Side-chain edits to a nanobody against a hemerythrin-like protein

The target is a hemerythrin-like domain-containing protein from Nitrosomonadales, and the sequence used may be a single domain of it. The binding site is a helical surface that mixes aromatic, aliphatic and charged side chains.

Target sequence: MRLQWSDSLSIGNAQMDSDHRNLLGIMSTVEHALRSGNGQILSQTFQRLVDGVGIHFANEERLAKTIDLPFDNHRKMNLYLQQELEHMRIELDAKNGVWSDGAIEHFSHCLKNWMAAHIGRDERLLKPALTAQPYDLKP

Starting nanobody (VHH): QVQLVESGGGLVQAGGSLRLSCAASGSIFGFIQMGWYRQAPGKQRELVAAIGSFGATIYADSVKGRFTLSRDNAKNTVYLQMNSLKPEDTAVYYCNVNLDEDYWGQGTQVTVSS

Structure prediction before any mutation:
Amino acid sequence: MRLQWSDSLSIGNAQMDSDHRNLLGIMSTVEHALRSGNGQILSQTFQRLVDGVGIHFANEERLAKTIDLPFDNHRKMNLYLQQELEHMRIELDAKNGVWSDGAIEHFSHCLKNWMAAHIGRDERLLKPALTAQPYDLKP
Amino acid sequence: QVQLVESGGGLVQAGGSLRLSCAASGSIFGFIQMGWYRQAPGKQRELVAAIGSFGATIYADSVKGRFTLSRDNAKNTVYLQMNSLKPEDTAVYYCNVNLDEDYWGQGTQVTVSS
């Protein structure tokens, strides 16, 4: 089962929703590359995921600073997730397109669960703060 | 359907050491982290340490350098080595697996006497 964007995933901030939609799209391309067995395409698409996550985390921090939201714990979780992604990238690169169906399913499930958990954490942190202190009212 | 079995808690003098273990039964396929939270009386549950499916680790600032988390993949078991224990470490320690949702152990008491 694949995690796809739907309006129910919105946290009410245009930049955050755009980032999440973009990451879900890149994740779908990574999964497709993983199943195709092309190590070079997989390496390229996974790097796009890593880069997109970095941009998204920077956008999260900028938003949190703009609305004066404490962010230290969320930043630590973000760094932890970036380390996890880097470990996945290294492991996938080492396999160079030669992996079992079991390995494919393992990586696919971890990516899906990782992204769903991250989107949920963003919702829990940001949505209440944005409701209490609308972004457009406090530049 | 994930069950977590904790062990290793107890009473120890300040400066001492304890080793907690947590074994998961059932499938943890696709988990994103395993680790430990703790809750002292009158306080909220806080993350102590966690390890990801691919080996990344995170530690609370208050325990970094004193606690070490490790994982035995074959046994679906995580260990928390707690050194240089302080009275402030006194709490109920809960094993956690984050999969499609959080699963929790029953908790094990750690008491550090001065």

Residues are numbered sequentially along each chain, not by an antibody scheme. All structures and outcomes here are computed predictions about the interface, and none is measured.

At the start, the nanobody's CDR1 lies against target residues from E105 to W114, while CDR2 covers the stretch from K76 to E91 and reaches H106, F107 and C110. Each step edits the best design so far, called the template, and is compared with it.

Step 1. Two CDR1 edits, F to S at position 29 and Q to L at position 33, are together predicted to be severely damaging. In the template, F29 rests against the target's E105, H106 and H109, and Q33 against its Y80. The variant has no reliable binding pose. Serine may be too short to replace the ring, but the two effects cannot be separated here, and neither edit is kept.

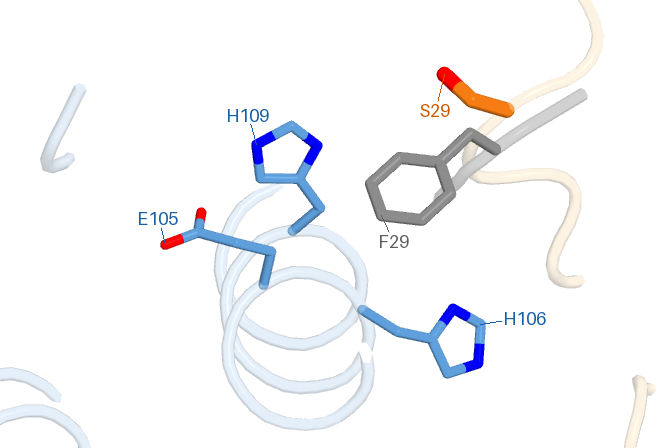
F to S at position 29, overlaid on the earlier pose beside target E105, H106 and H109, with the old side chain gray, the new one orange and the target's residues blue. Here and below, any dashes link polar atoms that lie close in one sampled model; a bond that most other predictions lack is treated as absent in the text.

Step 2. With I to Q at position 58, in CDR2, computed binding goes down sharply. The isoleucine lies against target K76, M77 and Y80, whereas the glutamine variant cannot be placed with confidence. A polar amide probably suits this largely nonpolar patch poorly, and I58 stays.

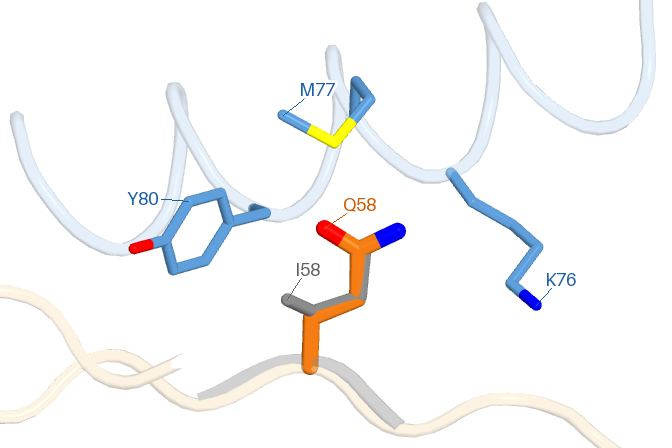
I to Q at position 58, overlaid on the earlier pose near target K76, M77 and Y80.

Step 3. T to I at position 57, also in CDR2, is predicted to be tolerated, with no clear gain. Both side chains only graze the target's Y80 and Q83, so the added nonpolar surface seems to have little to cover. The template is unchanged.

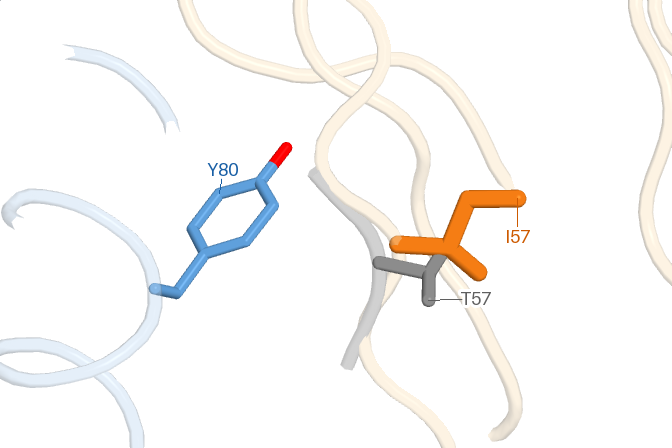
T to I at position 57, with target Y80.

Step 4. G to V at position 30, in CDR1, gives a much poorer predicted binder. The glycine backbone hydrogen-bonds to target N113, and with valine no dependable pose emerges. A branched side chain may crowd the helix or disfavor a backbone shape that glycine allows. G30 is retained.

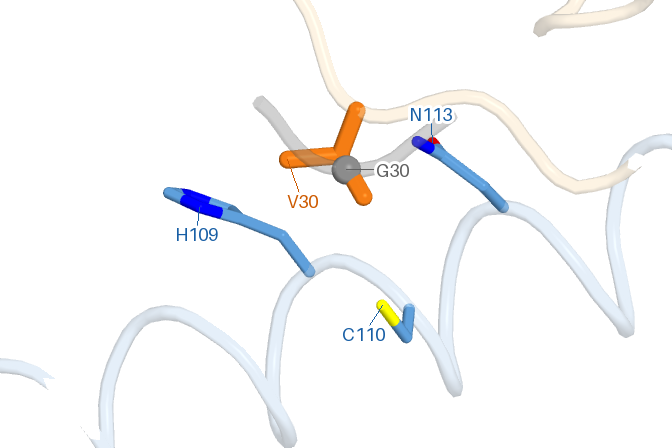
G to V at position 30, with target H109, C110 and N113.

Step 5. N to E at position 98, in CDR3, is predicted to strengthen binding. The asparagine has no consistent partner on the target, but the longer, negatively charged glutamate forms a salt bridge with target R121. This added anchor likely explains the gain, and the variant becomes the template.

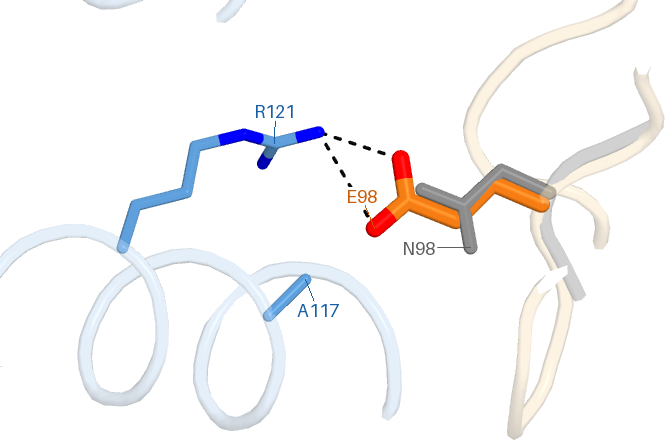
N to E at position 98, with target A117 and R121.

Step 6. I to Q at position 32, in CDR1, comes out behind in the prediction. In the template, I32 sits against target N113 and W114, and its backbone hydrogen-bonds to Y80. Glutamine keeps only the N113 contact. The binder's F29 also loses target E105 and H109, and its F54 loses H106. Hydrogen bonds gained from binder Q33 to Y80 and from the binder's Y59 backbone to K76 do not compensate. The isoleucine appears to help seat the loop, and it stays.

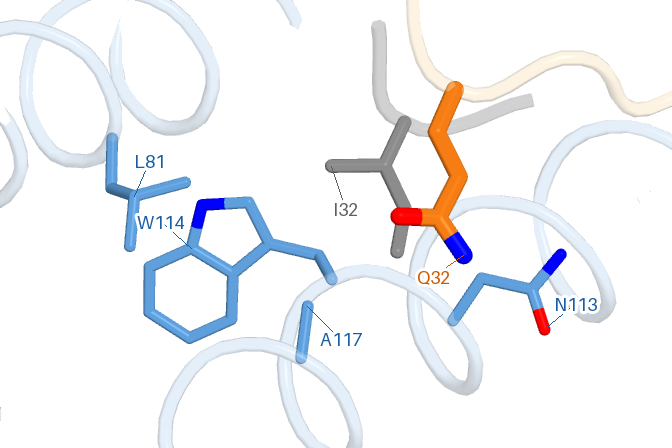
I to Q at position 32, with target L81, N113, W114 and A117.

Step 7. T to I at position 57, now alongside E98, leaves computed binding about level. The residue again just brushes target Y80 and Q83. Elsewhere in the binder, the F29 backbone gains a hydrogen bond to target H109 and I32 reaches A117, while F54 loses H106. These shifts bring no clear net benefit, and the edit is dropped.

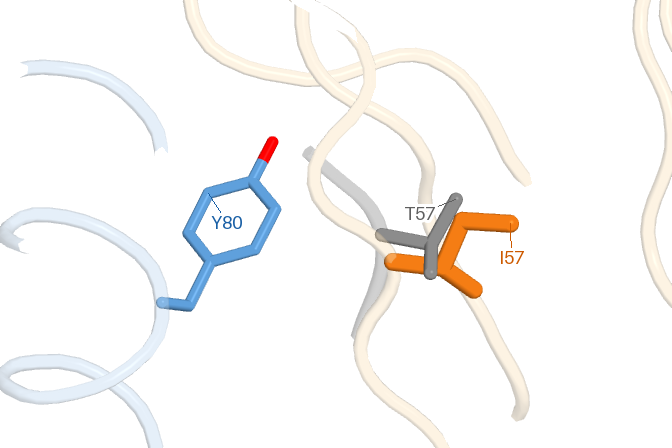
T to I at position 57 in the design carrying E98, with target Y80.

Step 8. I to L at position 58 is predicted to be neutral. Leucine gives up the contact with target K76 but still covers M77 and Y80. Set beside step 2, this suggests that nonpolar character matters more here than exact shape. The template keeps isoleucine.

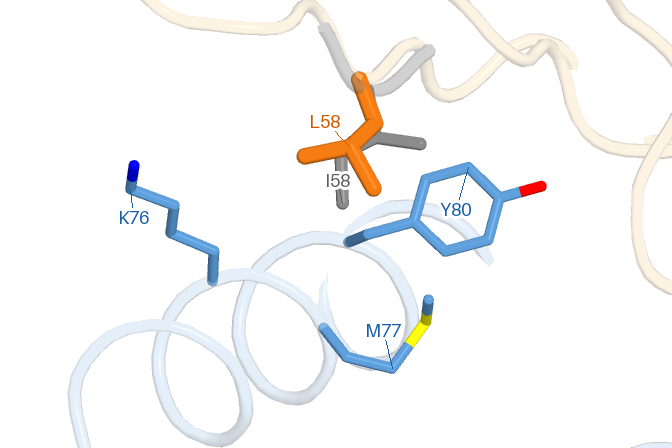
I to L at position 58, with target K76, M77 and Y80.

Step 9. G to N at position 55, combined with I to E at position 58, is predicted to weaken binding greatly. The template's G55 backbone hydrogen-bonds to target E84 and its I58 covers K76, M77 and Y80, but the variant finds no convincing pose. A charge on that patch is plausibly unfavorable, even with K76 nearby, though the loss of glycine could also be responsible. Both edits are discarded.

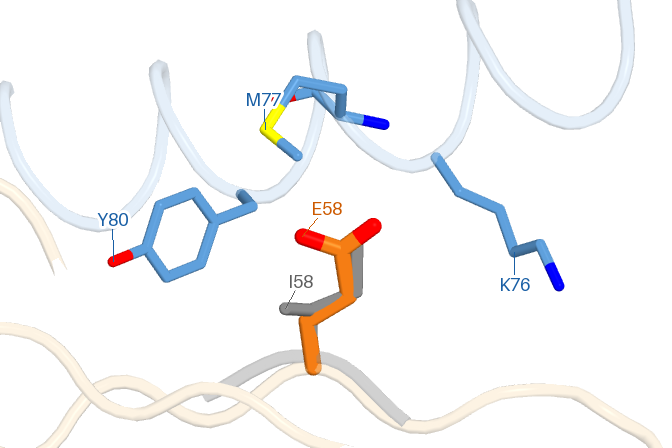
I to E at position 58, overlaid on the earlier pose near target K76, M77 and Y80.

Step 10. After T to K at position 57, predicted binding is essentially unchanged. Like threonine, lysine only skims target Y80 and Q83, and its charge finds no partner. The binder's I32 picks up target A117 without evident benefit. The template stands.

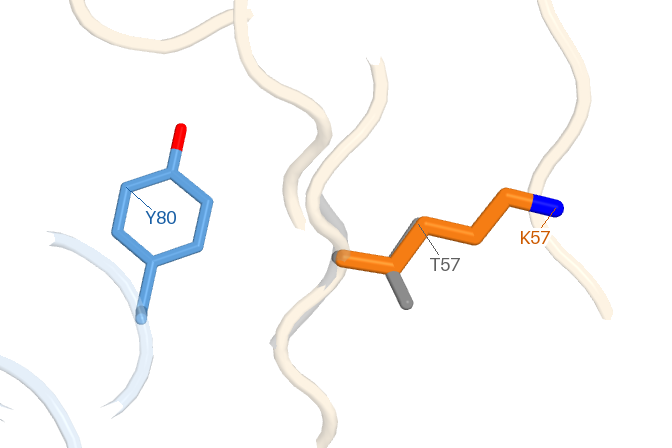
T to K at position 57, with target Y80.

Step 11. A to P at position 56, in CDR2, falls far behind in the prediction. Alanine fits against target Y80, Q83 and E84, with a backbone hydrogen bond to E84. Proline lacks a backbone NH and restricts the loop's shape, either of which could explain why no trustworthy pose is found. A56 remains.

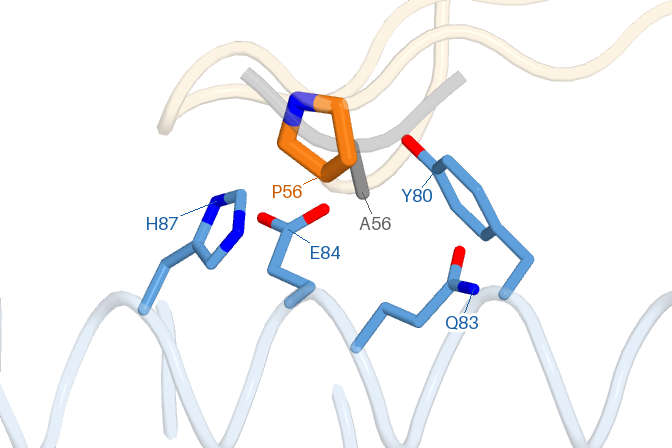
A to P at position 56, with target Y80, Q83, E84 and H87.

Step 12. F to E at position 29 is predicted to be advantageous. Phenylalanine simply rests on target E105, H106 and H109. Glutamate leaves E105 but stays against both histidines, hydrogen-bonding to H106 and, through its backbone, to H109. The binder's I32 gains target A117, while its F54 loses H106. Histidine can donate a hydrogen bond to a carboxylate, which probably makes glutamate the better match. This variant is the new template.

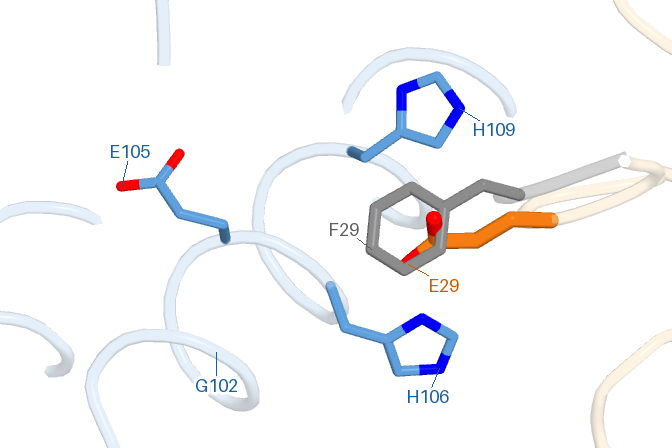
F to E at position 29, with target G102, E105, H106 and H109.

Step 13. With Q to L at position 33 and S to T at position 53, computed binding goes up. In this template Q33 makes only glancing contact with target Y80 and R121, whereas leucine settles against Y80. In CDR2, T53 preserves the serine's backbone hydrogen bond to target E84. The binder's E29 packs less against H106 but keeps its hydrogen bond. Better cover of the tyrosine is a plausible cause, although neither edit is tested alone. Both are carried forward. L33 is thus acceptable in this setting, which casts suspicion on S29 in step 1.

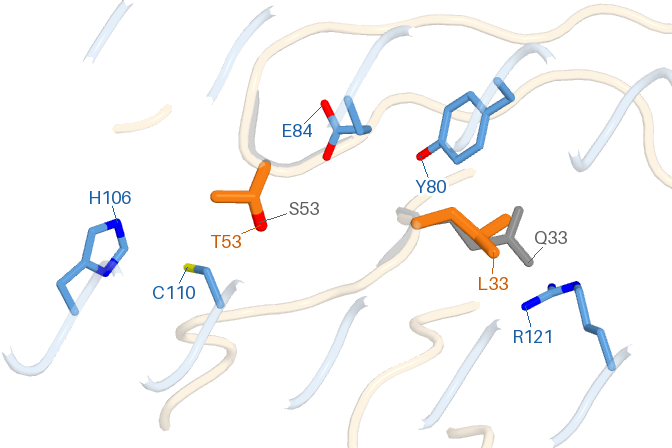
Q to L at position 33 and S to T at position 53, with target Y80, E84, H106, C110 and R121.

Step 14. T to S at position 57 makes no appreciable difference to predicted binding. Serine is as marginal to target Y80 and Q83 as the other residues tried here, consistent with a side chain outside the core of the interface. T57 is kept.

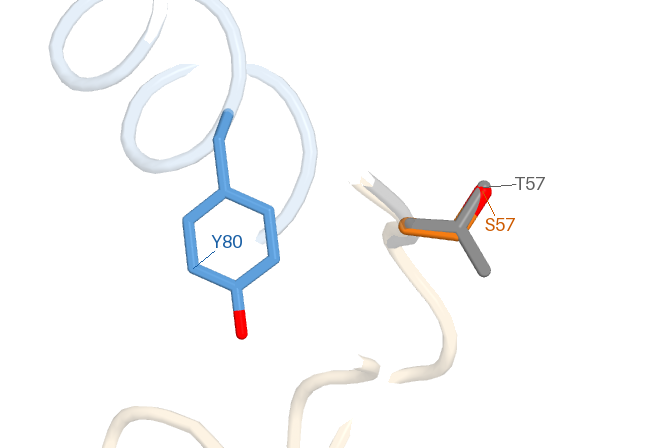
T to S at position 57, with target Y80.

Step 15. E to L at position 29, together with L to D at position 33, yields a poorer predicted binder. L29 lies against target E105 and H106 but loses the glutamate's hydrogen bonds to H106 and H109. D33 still contacts target Y80 and adds a hydrogen bond to it, while the binder's I32 loses its backbone bond to Y80 and its contact with A117. Either the lost histidine bonds or a charge beside the tyrosine could be the cost. Neither edit is adopted.

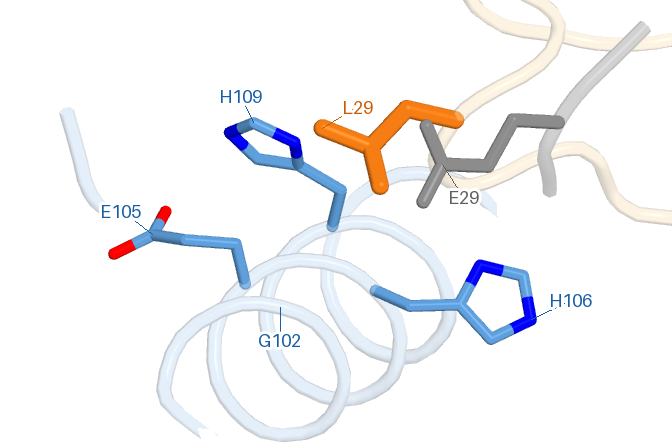
E to L at position 29, with target G102, E105, H106 and H109.

Step 16. The CDR2 pair G to S at position 52 and F to R at position 54 is predicted to be highly damaging. In the template, the G52 backbone hydrogen-bonds to target Y80. F54 nestles among target E84, M88, E91, F107 and C110, with backbone bonds to E84 and H87. The variant's placement is uncertain. Arginine may suit this partly hydrophobic pocket badly despite the glutamates, or serine may crowd the tyrosine. The template keeps both original residues.

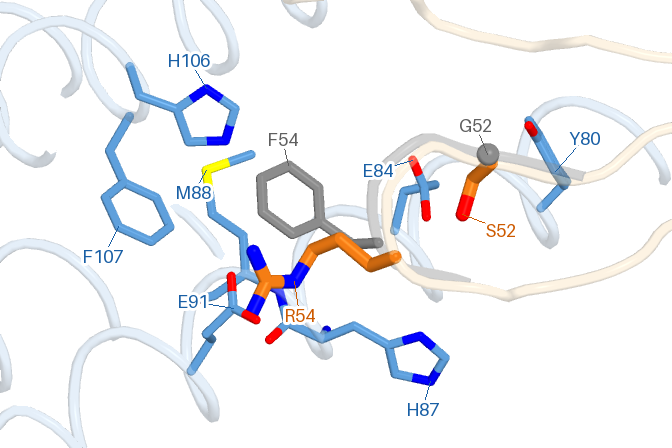
G to S at position 52 and F to R at position 54, overlaid on the earlier pose near target Y80, E84, H87, M88, E91, H106 and F107.

Step 17. L to F at position 33 is predicted to weaken binding. Leucine sits against target Y80, but phenylalanine only grazes M77, Y80 and R121. The binder's E29 also loses its backbone bond and packing with target H109. The larger, rigid ring may fit poorly and shift CDR1, and L33 stays.

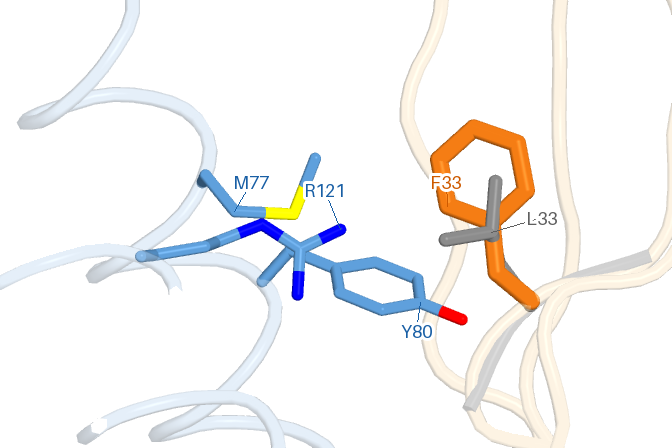
L to F at position 33, with target M77, Y80 and R121.

The best design overall is the template from step 13, which carries E29, L33, T53 and E98. It is a much better predicted binder than the start, and its interface is modelled with confidence.

Final nanobody: QVQLVESGGGLVQAGGSLRLSCAASGSIEGFILMGWYRQAPGKQRELVAAIGTFGATIYADSVKGRFTLSRDNAKNTVYLQMNSLKPEDTAVYYCNVELDEDYWGQGTQVTVSS

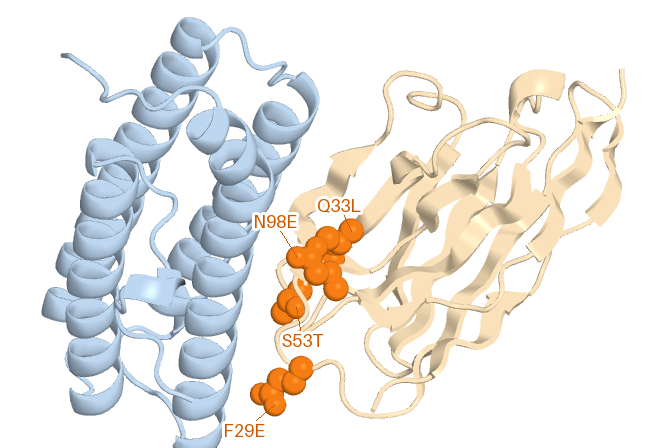
The whole final complex, with the target pale blue, the binder pale orange and the side chains that differ from the start as orange spheres.

On this target, the predictions favor a nonpolar center with polar anchors around it. The target's Y80 is the hub, contacted by binder L33, A56 and I58 and by the backbones of I32 and G52. Position 58 favors isoleucine or leucine, position 32 isoleucine over glutamine, and position 33 leucine over phenylalanine. The binder's F54 occupies the pocket by target M88, F107 and C110, and the backbone from 53 to 56 hydrogen-bonds to target E84. At the edges, the predictions favor glutamate at 29 for the target's histidines and at 98 for its R121, while framework D61 pairs with target K76. Position 57 accepts every side chain tried and gains from none.

The predictions argue against valine in place of G30, proline at 56 and polar residues at 32 or 58. G52, F54 and G55 are also best left in place, although their replacements are tested only in paired edits.